Biochemist: Which surface of Candida Gcf1p does this 75-residue minibinder cover? Here are the sequences.

Target: MLRSFVTSISPIGYNAVSLVSMRALATKAATTTTKKSTTKASPKTKKTTKKSTKPPKVDTKAIRLQKKINEARSAKKNLQQQIKDISTQHKTLSKQRKFEEKARSKIHKLAPGNFYSMFQKKRAGDSVAEFYQFPEEEKAKWIAARDAYWEKAKSYFTPKPKLGANGFAKYVQENYIRGDSLTETMKKLADEWNALSETEKQQYQISKEDKEKYKKALEKWKELRLKEYSDYLKFKENYKVEDDF

Starting binder: MIEELEELIENREDDEIDYILQLMYWVYNLEKKGGGDKGKLIEERIERLRAELREEDYDESEVERVIRIIRAVLA

Structure prediction before any mutation:
């Protein structure tokens, strides 16, 4: 599943039912926005109304207009609140997704970029420049501390399960012999593989049982990594570099 | 470069080798079939491989290493 992402884009049928509905909603929102009529503020009151003796019951139309204004203002506030709620929810979900992606990333991607700068209360670029000016003895001290830190940090993380090589890749793994030309060696191995019978190829296939074990281990690992990353972040927050000098 | 690939073949801790071997096998069969614009098809396949590696959280130095090895082998 993790190798090819064609399915995340290609299945228009899967997305056609949901995505078409969402696109229609988005189009309606855009259309609604463009339907907002511009109010021209150029009223012309040319009416020479004779001074009327009518009592002031004329406010019925003004009262209805004020009521419509109040209703429009209330609807606007409700929509503004809905936008705020959706924005907050999106921010929360985005943070959770980023946390999950980071937790499940390759262990080397969790390593600190510049170890010295982690402990300085100044810009990372300034800290990096300062580090490069240190005497070699001081640099070596920081490098040793980084290595000690990173060994402790790696201990928090269970490595990702591996399914192993399958088919031709497995054949190469077992039959590769260094020679004068990598290209010719690989051509030879490809020809040998293509010449194998289906029965002979079968010994290089990952069994259905092993694939199922891998899938179960992978799901367990995905959940385990969320806790491991949380624990690592607590370790990182409380880490004191003096302990590794 | 050849030493890097041989090292990857011998070190099964990295999934990178499977990507390289699959692409090399694909190219070999493409060339064996004969036919037209193989260079264009190979470059398109390499770009798909870049995308695949990035989806798997390989950083740019790892991606470029894989691509460099592939190009050295195909040359």
């Amino acid at each position: 599943m993790l190798r090819s992402f064609v399915t995340s884009i290609s299945p228009i049928g899967y997305n056609a039912v949901s995505l078409v509905s969402m696109r229609a909603l988005a189009t309606k929102a855009a259309t609604t926005t463009t339907k907002k009529s511009t109010t021209k503020a150029s009223p012309k009151t040319k009416k020479t109304t004779k001074k009327s003796t009518k009592p002031p019951k004329v406010d019925t139309k003004a009262i209805r207009l004020q009521k419509k204004i109040n209703e429009a203002r209330s609807a606007k506030k409700n929509l503004q609140q809905q936008i705020k709620d959706i924005s907050t929810q999106h921010k929360t979900l985005s943070k959770q997704r980023k946390f999950e992606e980071k937790a499940r990333s390759k262990i080397h991607k969790l390593a600190p970029g510049n170890f010295y700068s982690m402990f300085q209360k100044k810009r990372a670029g300034d800290s990096v420049a300062e580090f490069y000016q240190f005497p070699e003895e001081e640099k070596a001290k920081w490098i040793a501390a980084r290595d000690a830190y990173w060994e402790k940090a790696k201990s928090y993380f269970t490595p990702k399960p591996k399914l192993g090589a399958n088919g031709f890749a497995k054949y190469v793994q077992e039959n590769y012999i260094r020679g004068d030309s990598l290209t010719e060696t690989m051509k030879k191995l490809a020809d040998e593989w293509n010449a194998l019978s289906e029965t002979e190829k079968q010994q290089y296939q990952i069994s259905k049982e092993d694939k199922e074990k891998y899938k179960k281990a992978l799901e367990k690992w995905k959940e385990l990594r969320l806790k491991e990353y949380s624990d690592y972040l607590k370790f990182k927050e409380n880490y004191k570099v003096e302990d590794d000098f | 470069m050849i030493e890097e690939l041989e090292e990857l073949i011998e070190n099964r801790e990295d999934d990178e080798i499977d990507y390289i071997l699959q692409l090399m096998y694909w190219v070999y069969n493409l060339e064996k079939k004969g036919g037209g614009d193989k260079g264009k098809l190979i470059e398109e396949r390499i770009e798909r491989l870049r995308a695949e590696l990035r989806e798997e959280d390989y950083d740019e130095s790892e991606v470029e290493r894989v691509i460099r090895i592939i190009r050295a082998v195909l040359a």

Structural biologist: Mainly a helical stretch of the target from F168 to N194, where hydrophobic side chains lie among charged ones. Binder helices 1 and 2 cover it, while residues farther along reach a lysine-rich area around target K106 and K109. The structures and binding effects, however plausible, are computed rather than measured.

Biochemist: The starting binder is our working design. What does the mutation E55->R do?

Structural biologist: Binder E55, in helix 3, has no stable target contact. The prediction is essentially unchanged. Arginine finds no partner either, which may explain the indifference, and we keep E55.

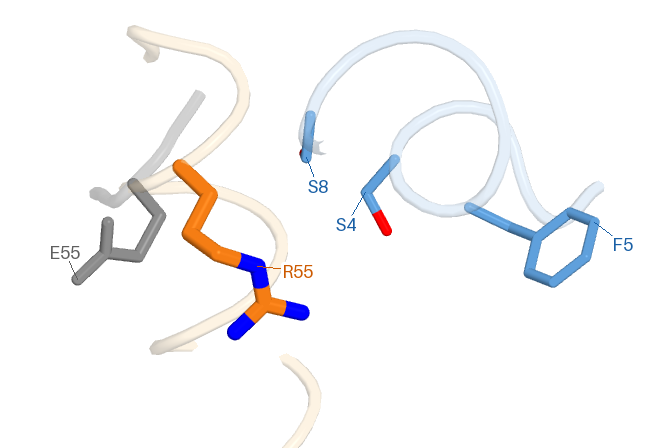
E55->R near target S4, F5 and S8, with the old side chain gray, the new one orange and target residues blue. Throughout, dashed lines are the polar contacts of just the one model drawn; only those that persist from model to model count as bonds in the text.

Biochemist: What about Y28->E?

Structural biologist: Y28, in helix 2, lies against target K187, A190 and D191 and hydrogen-bonds to D191. Glutamate is expected to hurt badly, and no reliable binding arrangement emerges. Losing the ring while bringing negative charge beside D191 is a plausible cause.

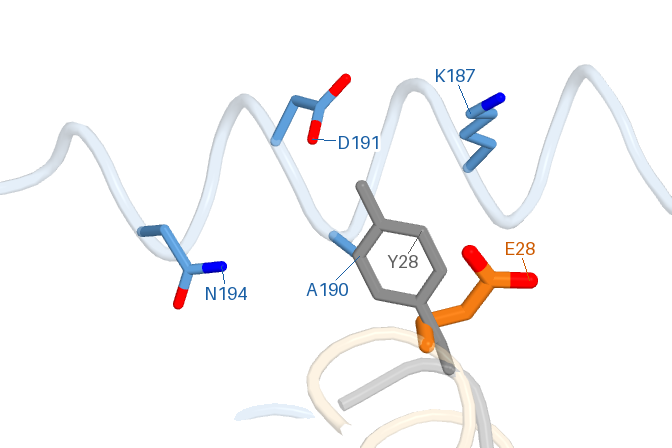
Y28->E with target K187, A190, D191 and N194.

Biochemist: And L5->R/D14->L?

Structural biologist: L5, in helix 1, touches target L182, while loop residue D14 grazes target K162. The pair is strongly disfavored by the calculation, leaving the binder's placement uncertain. Arginine may suit that hydrophobic contact poorly, but either mutation could be responsible.

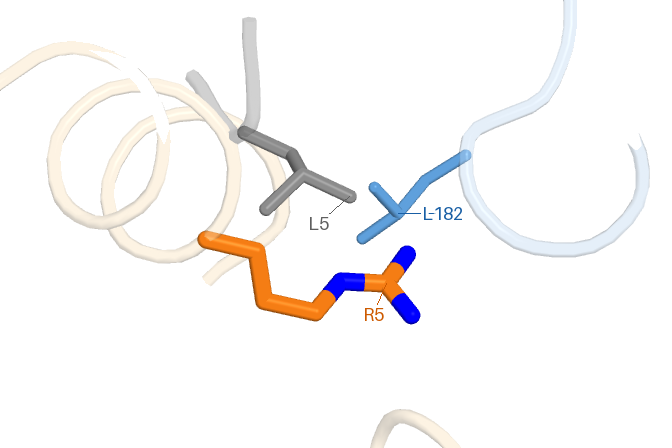
L5->R with target L182.

Biochemist: How does E6->Y fare?

Structural biologist: E6, in helix 1, hydrogen-bonds to target Y176 and forms a salt bridge with R178. The design comes out level and is set aside. Tyrosine rests against target R178 and L182 and bonds to the L182 backbone, while binder E3 pairs with R178. Binder I2 and L21 lose contact with target L182 and M186, respectively, so gains and losses may cancel.

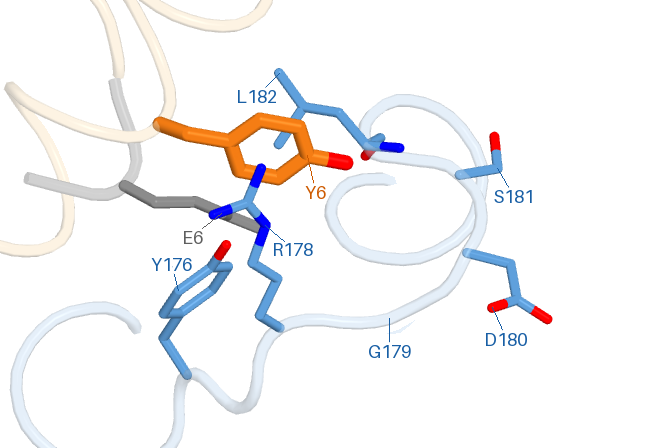
E6->Y with target Y176, R178 and L182.

Biochemist: What about E6->R/D57->N?

Structural biologist: E6 has those same partners, and loop residue D57 touches target K109, with a backbone hydrogen bond. This pair comes out ahead in the prediction and becomes the working design. The binder shifts: R6 meets target L182 and bonds to the G179 backbone, despite the nearby positive R178, and N57 lies against target R104 and W221. Either set of contacts could supply the gain.

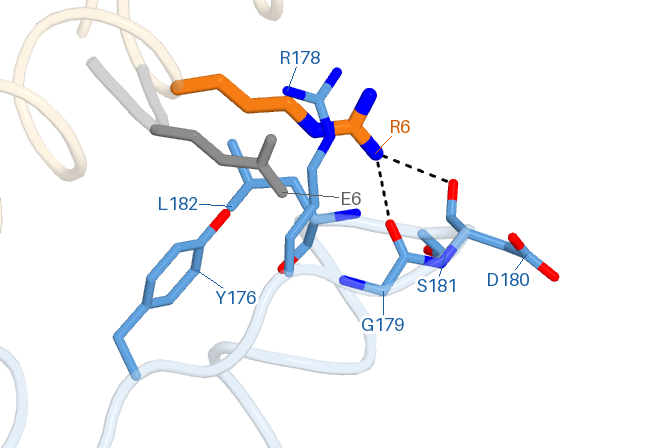
E6->R with target R178, G179 and L182.

Biochemist: From there, D15->L/E62->F?

Structural biologist: D15, in helix 2, brushes target K162, and E62, in helix 4, forms a salt bridge with target K106. The design underperforms in silico. In a shifted pose, both new side chains touch those lysines, and binder Y25 gains a hydrogen bond to target W193. These additions may not repay the lost charge pair.

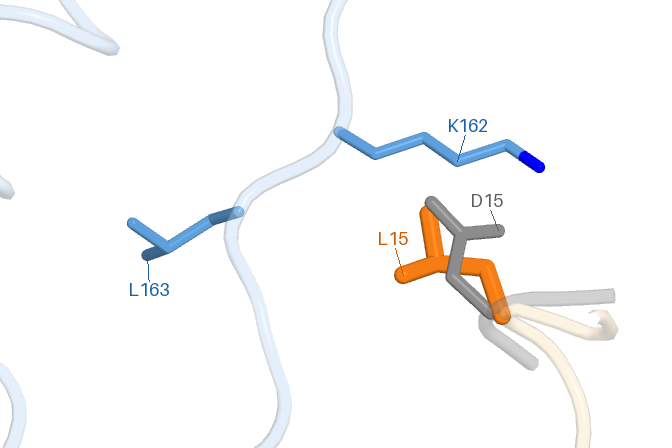
D15->L with target K162 and L163.

Biochemist: What happens with E16->K?

Structural biologist: E16, in helix 2, also pairs with target K106. The reversal is expected to reduce affinity sharply, and the binder has no dependable placement. Attraction to that lysine has probably become repulsion.

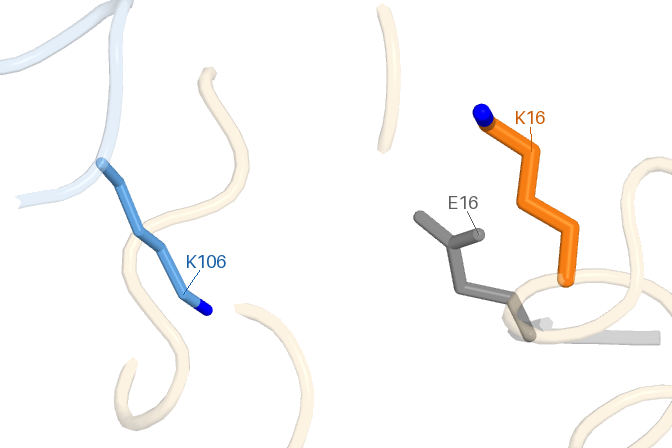
E16->K with target K106.

Biochemist: And Y28->M/Y58->F?

Structural biologist: Y28 still sits against target K187, A190 and D191, while loop residue Y58 only skims target K160. The pair comes out far behind in the prediction, with no trustworthy pose. I suspect the loss of Y28's ring and hydrogen bond, though position 58 may contribute.

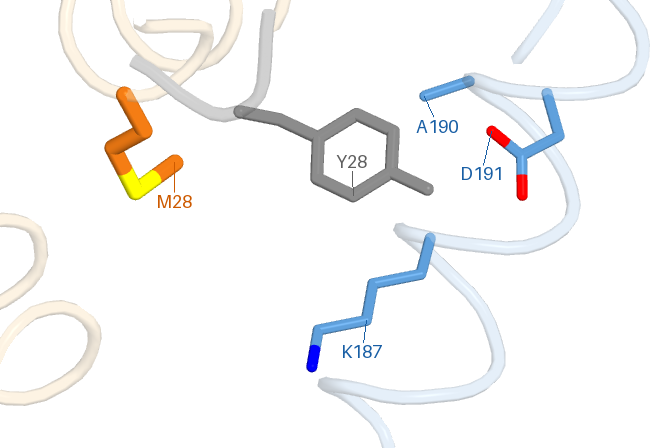
Y28->M, overlaid on the earlier design's pose, with target K187, A190 and D191.

Biochemist: What does D59->W do?

Structural biologist: Loop residue D59 forms a salt bridge with target K109. The calculation has no real preference, so aspartate stays. Tryptophan spreads over target E101, S105 and K109, perhaps trading charge attraction for comparable packing.

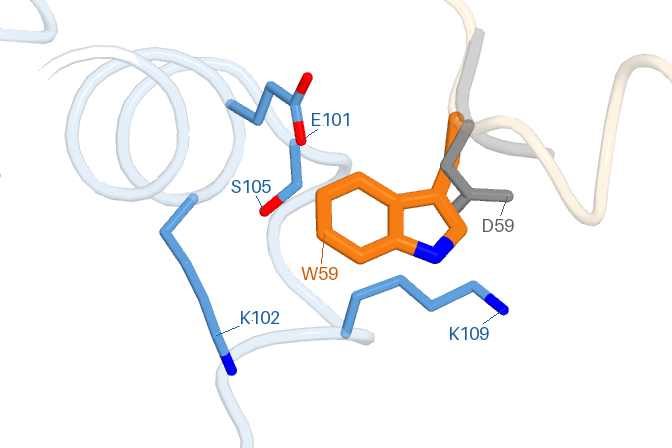
D59->W with target E101, K102, S105 and K109.

Biochemist: How about R45->V?

Structural biologist: R45, in helix 3, has no lasting contact with the target. Valine is expected to hurt greatly. The binder moves, bringing V45 and R48 against target F5, Y19 against target M1, and D15 against target K162. These added contacts do not explain the loss.

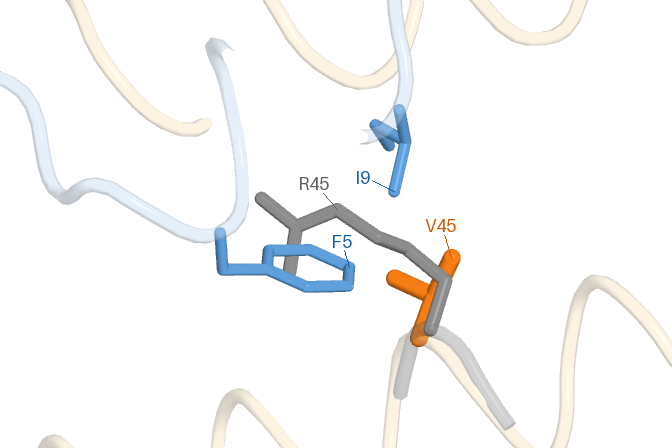
R45->V with target F5 and I9, the old binder overlaid on the new pose.

Biochemist: And E10->D?

Structural biologist: E10, in helix 1, touches and hydrogen-bonds to target Y176 and pairs with R178. Predicted binding is about the same, and E10 stays. The shorter aspartate keeps only the salt bridge. As the pose shifts, binder D15 meets target K162 and binder E62 pairs with target K109, possibly compensating.

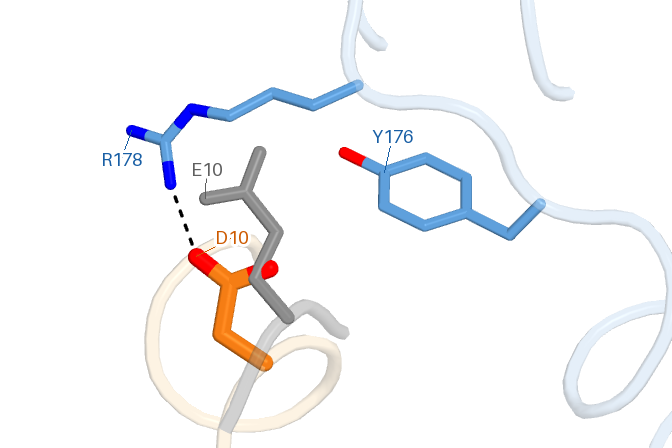
E10->D with target Y176 and R178.

Biochemist: What about R48->E/E62->Y?

Structural biologist: R48, in helix 3, has no regular partner, while E62 has its salt bridge to target K106. The combination is disfavored by the calculation. E48 finds no partner, Y62 leans on K106, and the repositioned binder also loses E16's bridge to that lysine. Both designs replacing E62 suggest that K106 prefers acidic neighbors, although neither isolates the mutation.

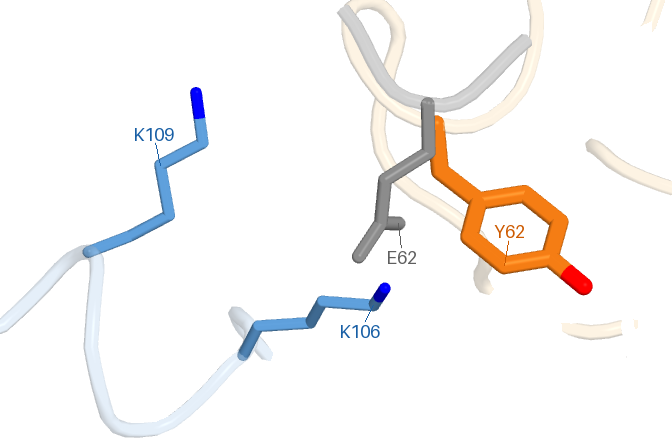
E62->Y with target K106 and K109.

Biochemist: How does D18->V fare?

Structural biologist: D18, in helix 2, rests on target A165 and A169. It is roughly a tie in silico, so we keep aspartate. Valine touches the same alanines despite a shift in pose, suggesting that this contact does not need a charge.

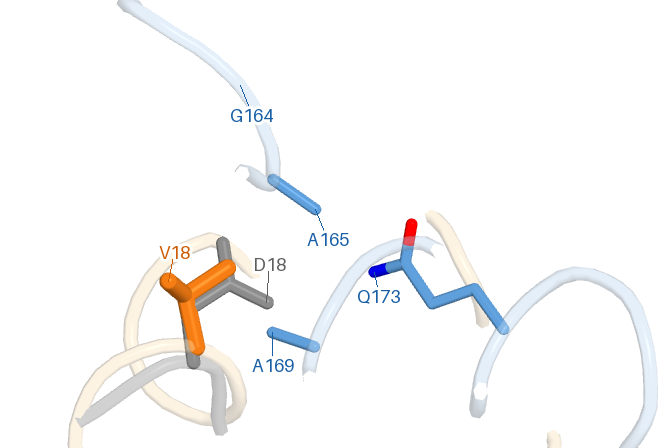
D18->V with target G164, A165, A169 and Q173.

Biochemist: And S61->Q?

Structural biologist: S61, in helix 4, hydrogen-bonds to target K109. Expected affinity hardly changes, and serine stays. Glutamine makes no stable contact, so that bond probably contributes little.

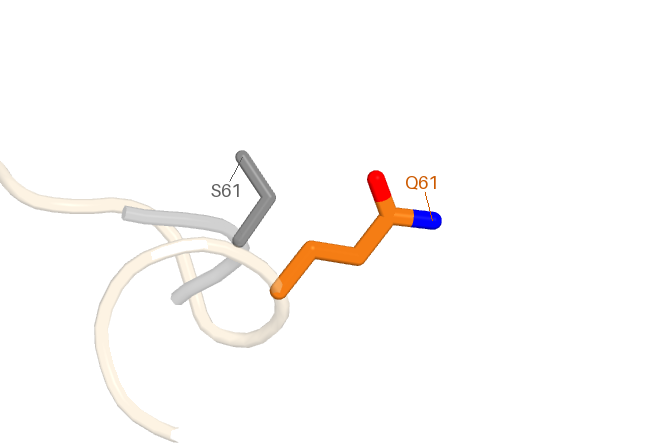
S61->Q, the old binder overlaid on the new pose, with no target residue near enough to draw.

Biochemist: What about R6->Y/Y28->F?

Structural biologist: R6 contacts target G179 and L182, and Y28 bonds to target D191. The pair is expected to reduce affinity. With the binder shifted, Y6 lies against target Y176, R178 and L182, bonding to the L182 backbone, and Y25 bonds to target W193. F28 touches target M186 and K187 but lacks the hydroxyl for D191. That loss may matter, though it cannot be separated from losing R6.

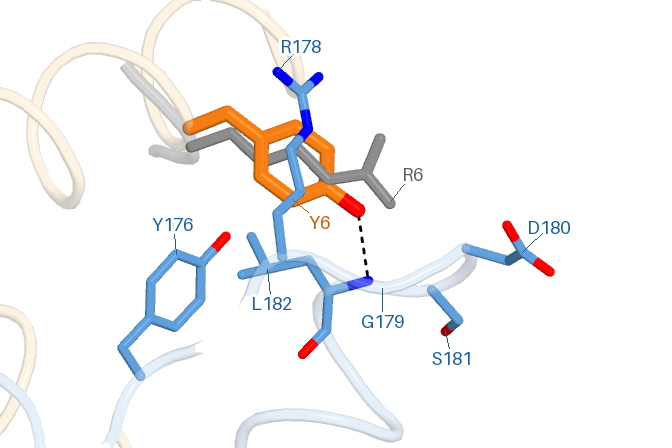
R6->Y with target Y176, R178, G179 and L182.

Biochemist: What does Q22->N do?

Structural biologist: Q22, in helix 2, makes only glancing contact with target N166, F168 and A169. Asparagine outperforms it in silico and joins the working design. N22 hydrogen-bonds to the backbone of target N166 and A169, although binder M24 loses contact with target M186. The shorter side chain probably positions its amide better against that backbone.

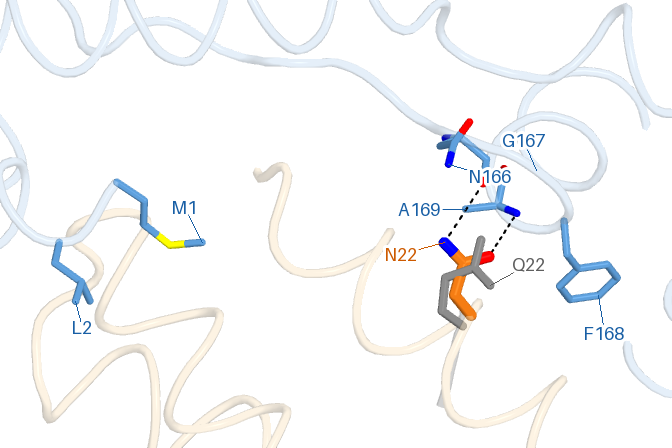
Q22->N with target N166, G167, F168 and A169.

Biochemist: And N57->A?

Structural biologist: Loop residue N57 lies against target R104, W221 and K222. Alanine is expected to help, and we carry it forward. It only brushes those residues and target K160, while the binder shifts and its E62 gains a salt bridge to target K109. A smaller side chain may let the surrounding segment settle more favorably.

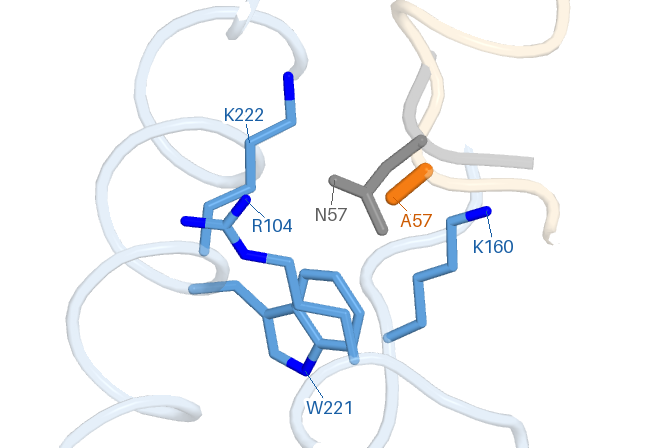
N57->A with target R104, K160, W221 and K222.

Biochemist: Which design is best overall?

Structural biologist: The one carrying E6->R/Q22->N/D57->A. It comes out far ahead of the start in the prediction, with a confidently modelled interface.

Final binder: MIEELRELIENREDDEIDYILNLMYWVYNLEKKGGGDKGKLIEERIERLRAELREEAYDESEVERVIRIIRAVLA

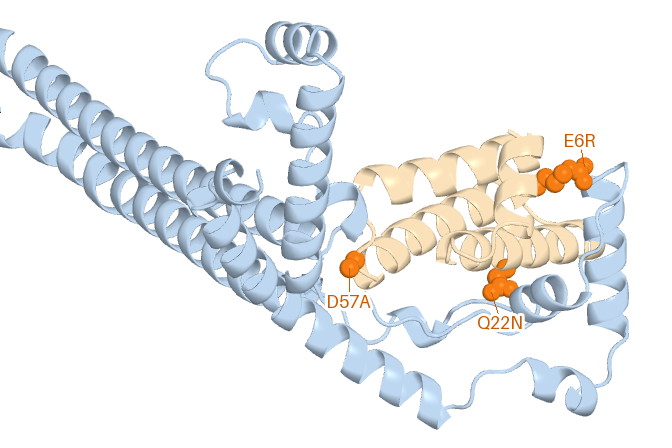
The final complex, with the target pale blue, the binder pale orange and side chains that differ from the start as orange spheres.

Biochemist: So what does this target want from a binder?

Structural biologist: The predictions favor a hydrophobic center with well-placed polar groups. Binder I2, L5 and I9 cover target L182, L21 meets target A169 and V172, and Y25 lies against target F168 and W193, although none is mutated alone. Tyrosine is preferred at binder position 28, apparently combining packing with a bond to target D191, and asparagine at 22 bonds to the target backbone.

Around that center, they favor acidic residues at binder positions 16 and 62 facing target K106, and a small alanine at 57. Arginine fits at 6, though its separate contribution is unknown. Positions 10, 18, 55, 59 and 61 tolerate the substitutions discussed. The predictions argue against positive charge at 16, valine at 45 and replacing Y28, and, less certainly, against charge at 5 or an aromatic ring at 62.